# Fitting a helical minibinder to the bacterial protein HU

How do you cover a greasy patch without burying the charged and polar groups around it? That was the problem posed by this site on HU, a bacterial DNA-binding protein, where aliphatic side chains on helices and strands lie close to threonines, glutamines and glutamates.

Target sequence: MNKGELVDVIAENTGATKKQADTILTALTETIMETVSSGEKVILVGFGSFEARDRKARDGRNPRTGKKLTIPATKSPIFSAGKTFKEQVKD

Starting binder, 93 residues: SEPDRELTPEERRQAQREIDSLVRLQRLVIRRALERNGGDEETARAARILAIVLARPAYRRELVSRAGREAAAEFLRRAREAAREEMERYRRQ

Structure prediction before any mutation:
Amino acid sequence: MNKGELVDVIAENTGATKKQADTILTALTETIMETVSSGEKVILVGFGSFEARDRKARDGRNPRTGKKLTIPATKSPIFSAGKTFKEQVKD
Amino acid sequence: SEPDRELTPEERRQAQREIDSLVRLQRLVIRRALERNGGDEETARAARILAIVLARPAYRRELVSRAGREAAAEFLRRAREAAREEMERYRRQ
Repeated sequence: MNKGELVDVIAENTGATKKQADTILTALTETIMETVSSGEKVILVGFGSFEARDRKARDGRNPRTGKKLTIPATKSPIFSAGKTFKEQVKD
Repeated sequence: SEPDRELTPEERRQAQREIDSLVRLQRLVIRRALERNGGDEETARAARILAIVLARPAYRRELVSRAGREAAAEFLRRAREAAREEMERYRRQ
């Protein structure tokens, strides 16, 4: 299912126009990305949460020389499914 | 089963924090929608749809209890108020 198909399903299920559903879906995903990028967690109660998670710097080695090097810290966006979502998937 | 039992003070505070979080998110999404598409009847309808979309998964299990129905109703009331405030704020710009 792509974004356009999801917009159609939302419009059908809510009685919204396709334009209304597209406007809200676009604004929702943009809001999540911007909020998480700022370091703030987004919680959708009954669904799950979005946050940036730090991956700590760690030691590695240069494969050519064997010299130690530091692999720098990184940030990655993650989704964590809530209990309700996990229960629905099992069923 | 324990339908309609009274919430503890901690459970009430958690429910309120969850409502606050959803209202904040809904407000931010409406603000972005106004920036992209302008304020009018279209945005007002979209805001109502957003409140329903957010409430359904959040309160689905709780809708079988009085406390859950009250939380959903409180969220919807506050979401409508927040939407009106965001539309008014946009018009003053």

All structures here were modelled, and every verdict on binding is a computed prediction, not a measurement. Each round made one or more swaps in the template, meaning the best design up to that point. Residues belong to the binder unless marked as the target's.

## Round 1: A46→Y

A46, in helix 2, rested against target I24. With tyrosine there, predicted binding was weaker. The complex could not be modelled reliably, but the rigid aromatic ring may have been too bulky for the space.

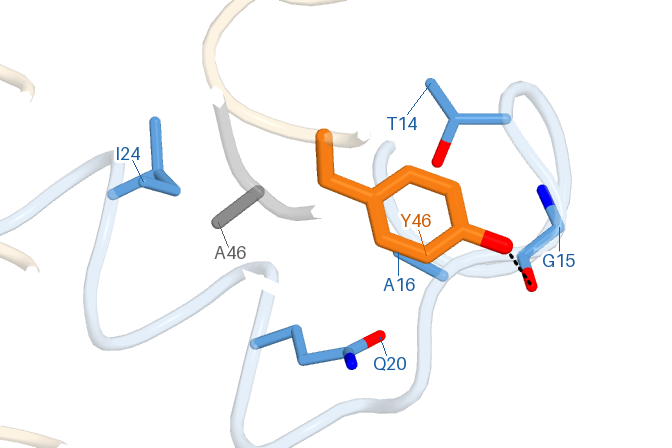
A46→Y near target Q20 and I24, with the old side chain gray, the new one orange and target residues blue. Here and below, any dashes link polar atoms that lie close in one sampled model; some don't hold up in repeat predictions, and the text doesn't count them.

## Round 2: R32→D

R32, in helix 1, lay against target A27 and E30 and formed a salt bridge with target E34. Aspartate weakened predicted binding and left no trustworthy pose. A short acid facing two glutamates probably turned attraction into repulsion.

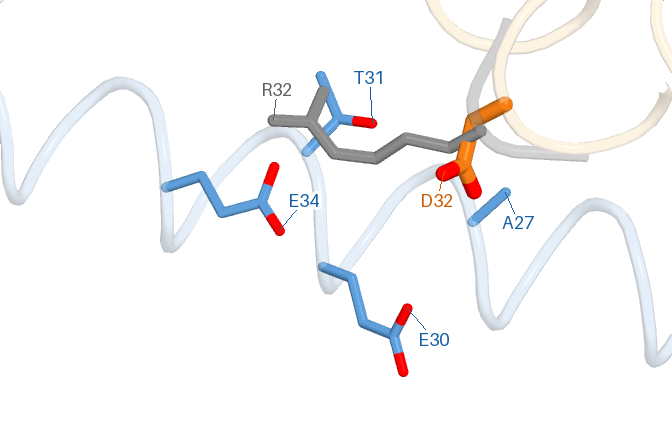
R32→D beside target A27, E30, T31 and E34.

## Round 3: R32→A and L54→I

Alanine replaced the salt-bridging R32, while isoleucine replaced L54, a helix 2 residue that grazed target L44. Predicted binding was weaker, and the binder's placement was uncertain. Losing the arginine was a plausible cause given round 2, although neither swap was tested alone.

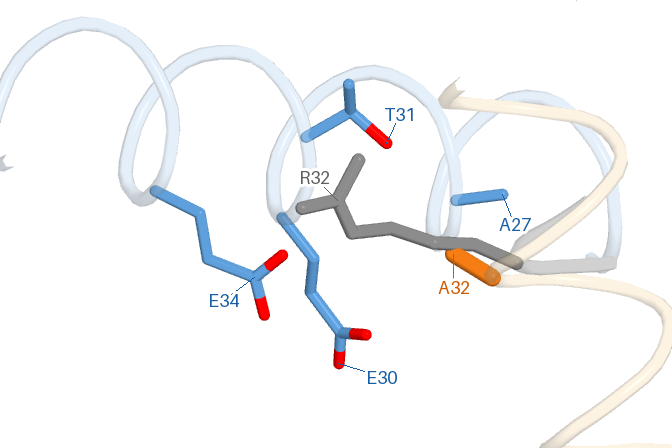
R32→A beside target A27, E30, T31 and E34.

## Round 4: L22→F and R36→V

Both swaps fell in helix 1, where L22 met target V45, and R36 touched target T26 and paired with target E30. Together they gave weaker predicted binding. With no dependable structure, a poorly fitting ring and a lost salt bridge both remained possible explanations.

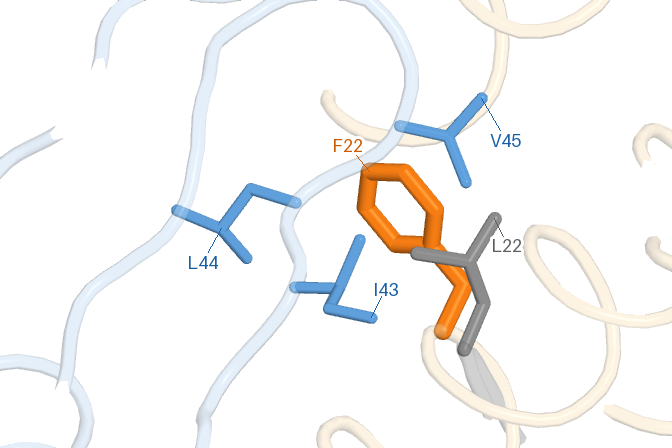
L22→F near target I43, L44 and V45.

## Round 5: L22→W

Here the leucine against target V45 became tryptophan, with nothing else changed. Predicted binding weakened, and no convincing pose emerged. Read alongside round 4, this suggested that the spot suited a leucine better than a broad aromatic ring.

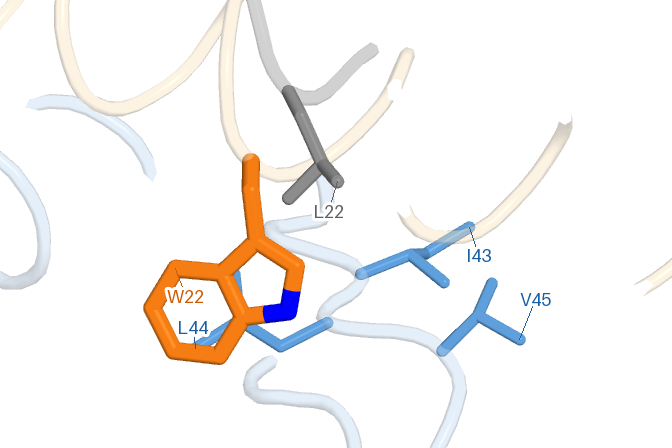
L22→W near target I43, L44 and V45.

## Round 6: R84→E

R84, in helix 3, had no consistent contact with HU. Reversing its charge left predicted binding about the same, and the swap was not kept. The glutamate found no steady partner either, which likely explained the indifference.

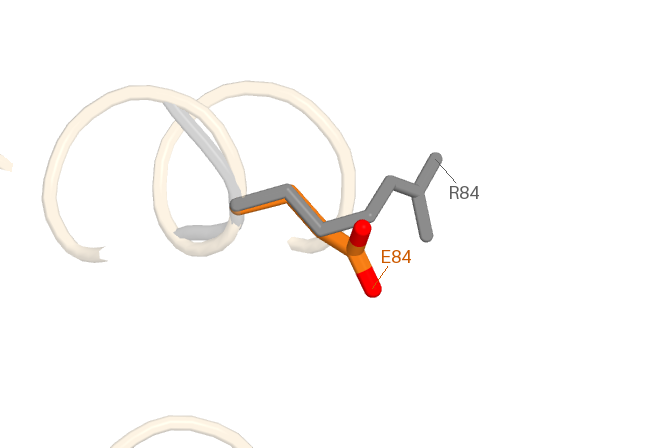
R84→E, with no target residue near enough to draw.

## Round 7: L28→P

The binder's L28, in helix 1, leaned on target T31. Proline made predicted binding weaker, with no reliable complex to inspect. Proline lacks the backbone NH needed for helical hydrogen bonding, so it may have distorted this helix.

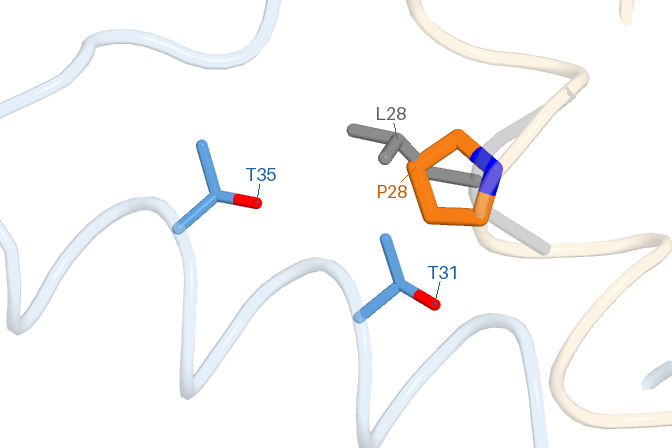
L28→P laid onto the earlier design's pose, near target T31 and T35.

## Round 8: P57→R

P57, in helix 2, sat against G46 in a target loop. Predicted binding was weaker with arginine, whose contacts could not be established. A long, charged side chain was perhaps a poor match for the hydrophobic residues flanking that glycine.

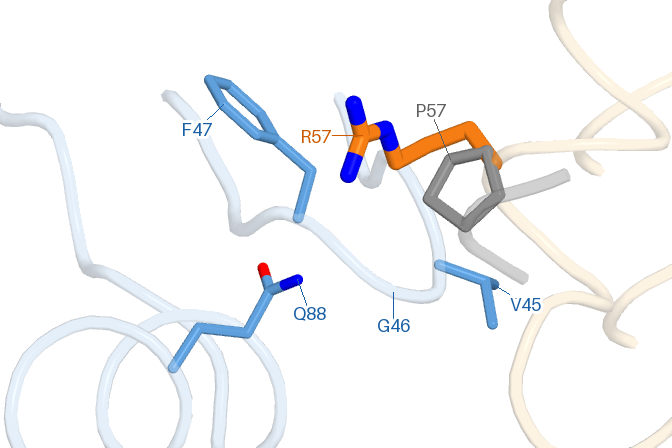
P57→R near target V45, G46, F47 and Q88.

## Round 9: L28→H and N37→A

Two helix 1 residues changed: binder L28, which touched target T31, and N37, which only brushed target T23. The pair weakened predicted binding and left the docking unresolved. Polar histidine may have been a poor substitute for leucine, but its effect could not be separated from the alanine's.

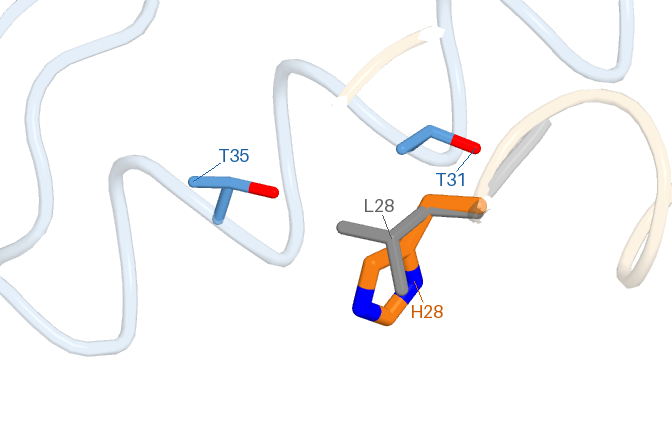
L28→H beside target T31 and T35.

## Round 10: R36→H

Histidine replaced the arginine that touched target T26 and bridged to target E30. Predicted binding was essentially unchanged, and the template stayed. The variant's pose was uncertain, so contacts could not explain this tolerance.

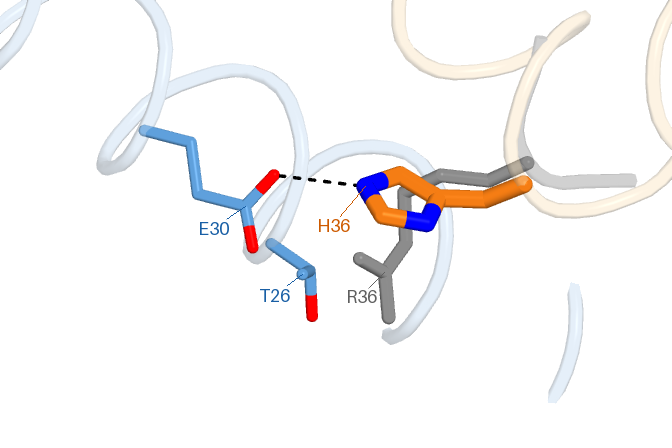
R36→H beside target T26 and E30.

## Round 11: A33→L

A33, in helix 1, only just reached target T23 and A27. With leucine, predicted binding was far stronger, and this variant became the template.

L33 packed against both residues, probably filling space that a methyl group had left open over the target helix. Elsewhere, I49 gained contact with target I24 while binder L28 lost target T31, suggesting a small shift in how the binder sat.

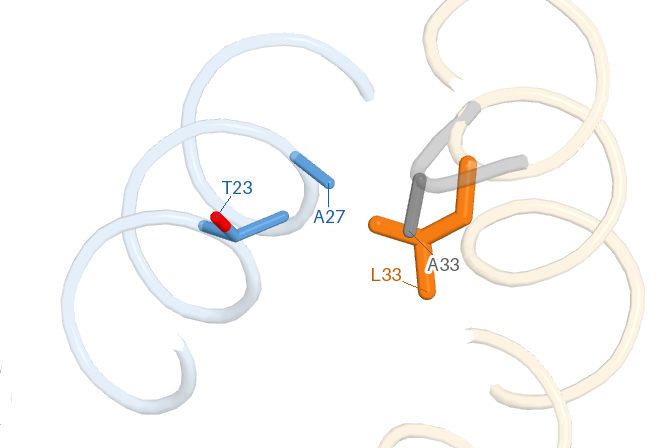
A33→L facing target T23 and A27.

## Round 12: A58→I

A58, in helix 2, touched target V45 and shared a backbone-to-backbone hydrogen bond with it. Isoleucine made little difference to predicted binding and was not retained.

I58 kept the packing but lost the hydrogen bond. S21 and L22 picked up target I43 and L44, respectively, while E18, R32 and L50 stopped packing against target V45, T31 and I24. These gains and losses may have cancelled.

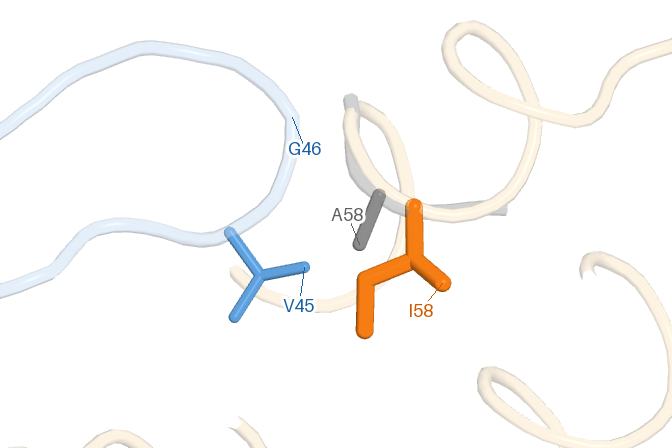
A58→I next to target V45 and G46.

## Round 13: E18→D and I49→R

E18, in helix 1, contacted target V45, and I49, in helix 2, lay across target A16, Q20 and I24. Predicted binding held roughly steady, so neither swap was carried forward.

D18 still reached target V45. R49 kept only target A16 as a packing partner but hydrogen-bonded to the backbone of target T14 and G15. Meanwhile, R32 lost its hydrogen bond and packing with target T31, and L50 lost target I24. The new polar contacts possibly offset those losses.

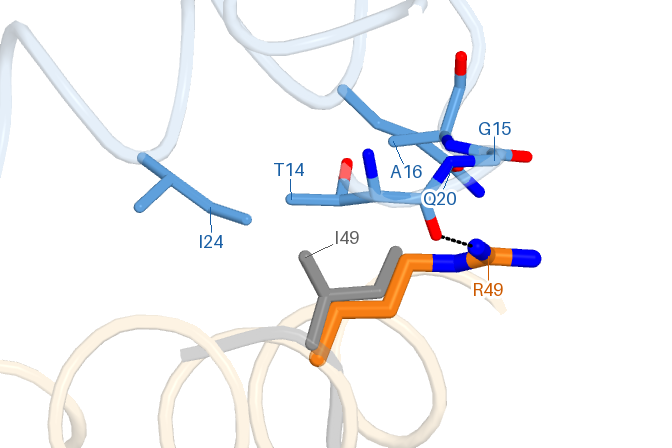
I49→R among target T14, G15, A16, Q20 and I24.

## Round 14: V53→L

V53, in helix 2, made marginal contact with target T14. Leucine strengthened predicted binding and joined L33 in the template. It packed against both I10 and T14 of the target, so its extra reach apparently let it cover nonpolar surface that valine could not.

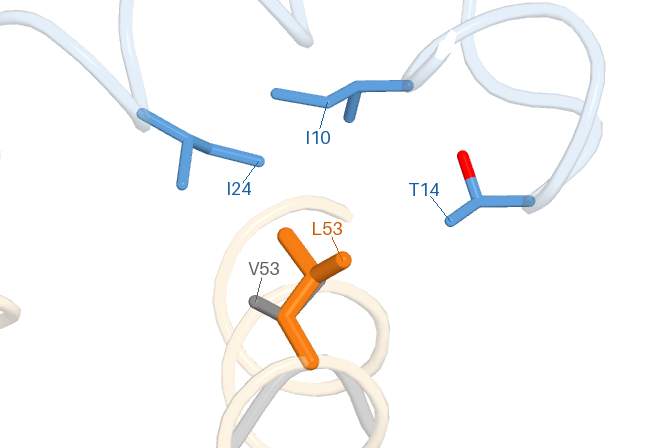
V53→L near target I10, T14 and I24.

## Round 15: A46→L and P57→I

In helix 2, A46 still touched target I24, and P57 target G46. Swapping both gave stronger predicted binding and a new template.

L46 spanned target Q20, T23 and I24, and I57 settled against target L44. I49 gained contact with target Q20, although L25 lost target L44, L33 lost target T23, and A58 lost its backbone hydrogen bond to target V45. Aliphatic side chains plausibly fitted where tyrosine and arginine had not, but the credit belonged to the pair.

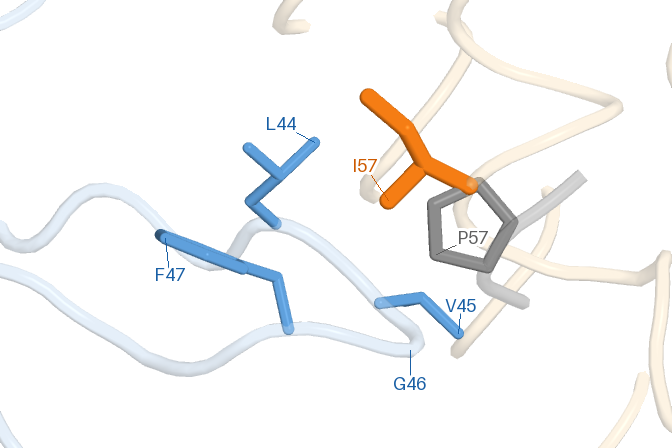
P57→I near target L44, V45, G46 and F47.

## Round 16: E42→Q and R61→M

Also in helix 2, E42 hydrogen-bonded to target Q20, while R61 skimmed target T84 and Q88. Predicted binding stayed about level, and the template was unchanged. Q42 had no lasting contact, whereas M61 packed against target T84, perhaps trading one modest interaction for another.

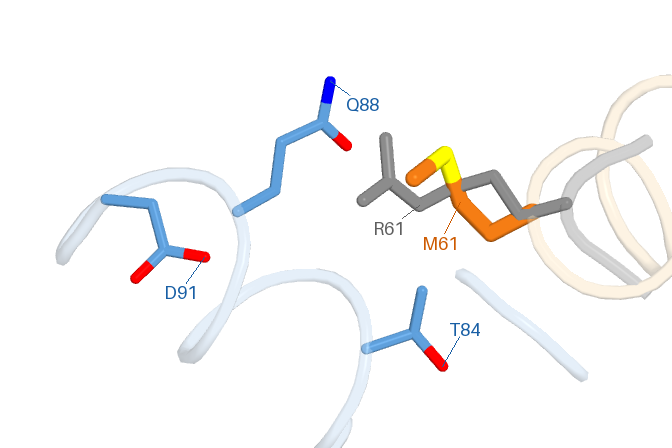
R61→M near target T84, Q88 and D91.

## What this target wants from a binder

The best design overall came from round 15 and carried A33→L, A46→L, V53→L and P57→I. Its predicted binding was far stronger than the starting design's, and its interface was modelled with confidence.

Final sequence: SEPDRELTPEERRQAQREIDSLVRLQRLVIRRLLERNGGDEETARLARILAILLARIAYRRELVSRAGREAAAEFLRRAREAAREEMERYRRQ

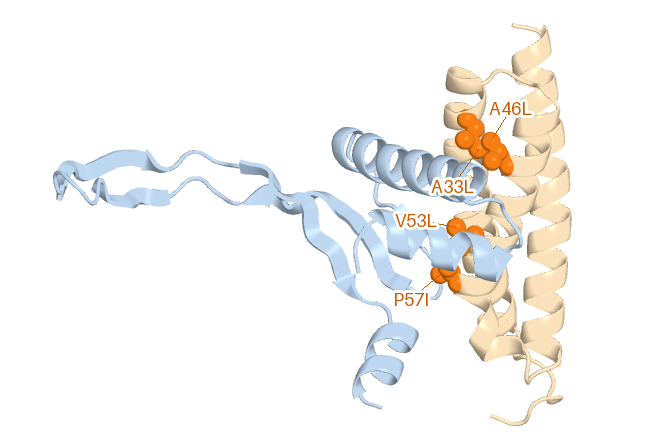
The whole final complex, with the target pale blue, the binder pale orange and side chains that differ from the start as orange spheres.

The predictions favored a largely aliphatic face across two helices. On helix 1, L22 met target V45, L25 covered target L28 and V42, and V29 and L33 gathered around target A27. On helix 2, L46 and I49 covered target Q20 and I24, L53 reached target I10 and T14, and I57 met target L44. The clearest gains came from putting leucine at positions 33 and 53, where shorter side chains had hardly reached HU.

Around that face, the predictions favored keeping arginine at 32, opposite target E30 and E34. R24 paired with target E40 but was never varied. R36 paired with target E30 and E42 hydrogen-bonded to target Q20, though each was replaced in one variant at little predicted cost.

The models argued against large aromatics at 22 and 46, an acid at 32, proline at 28 and arginine at 57.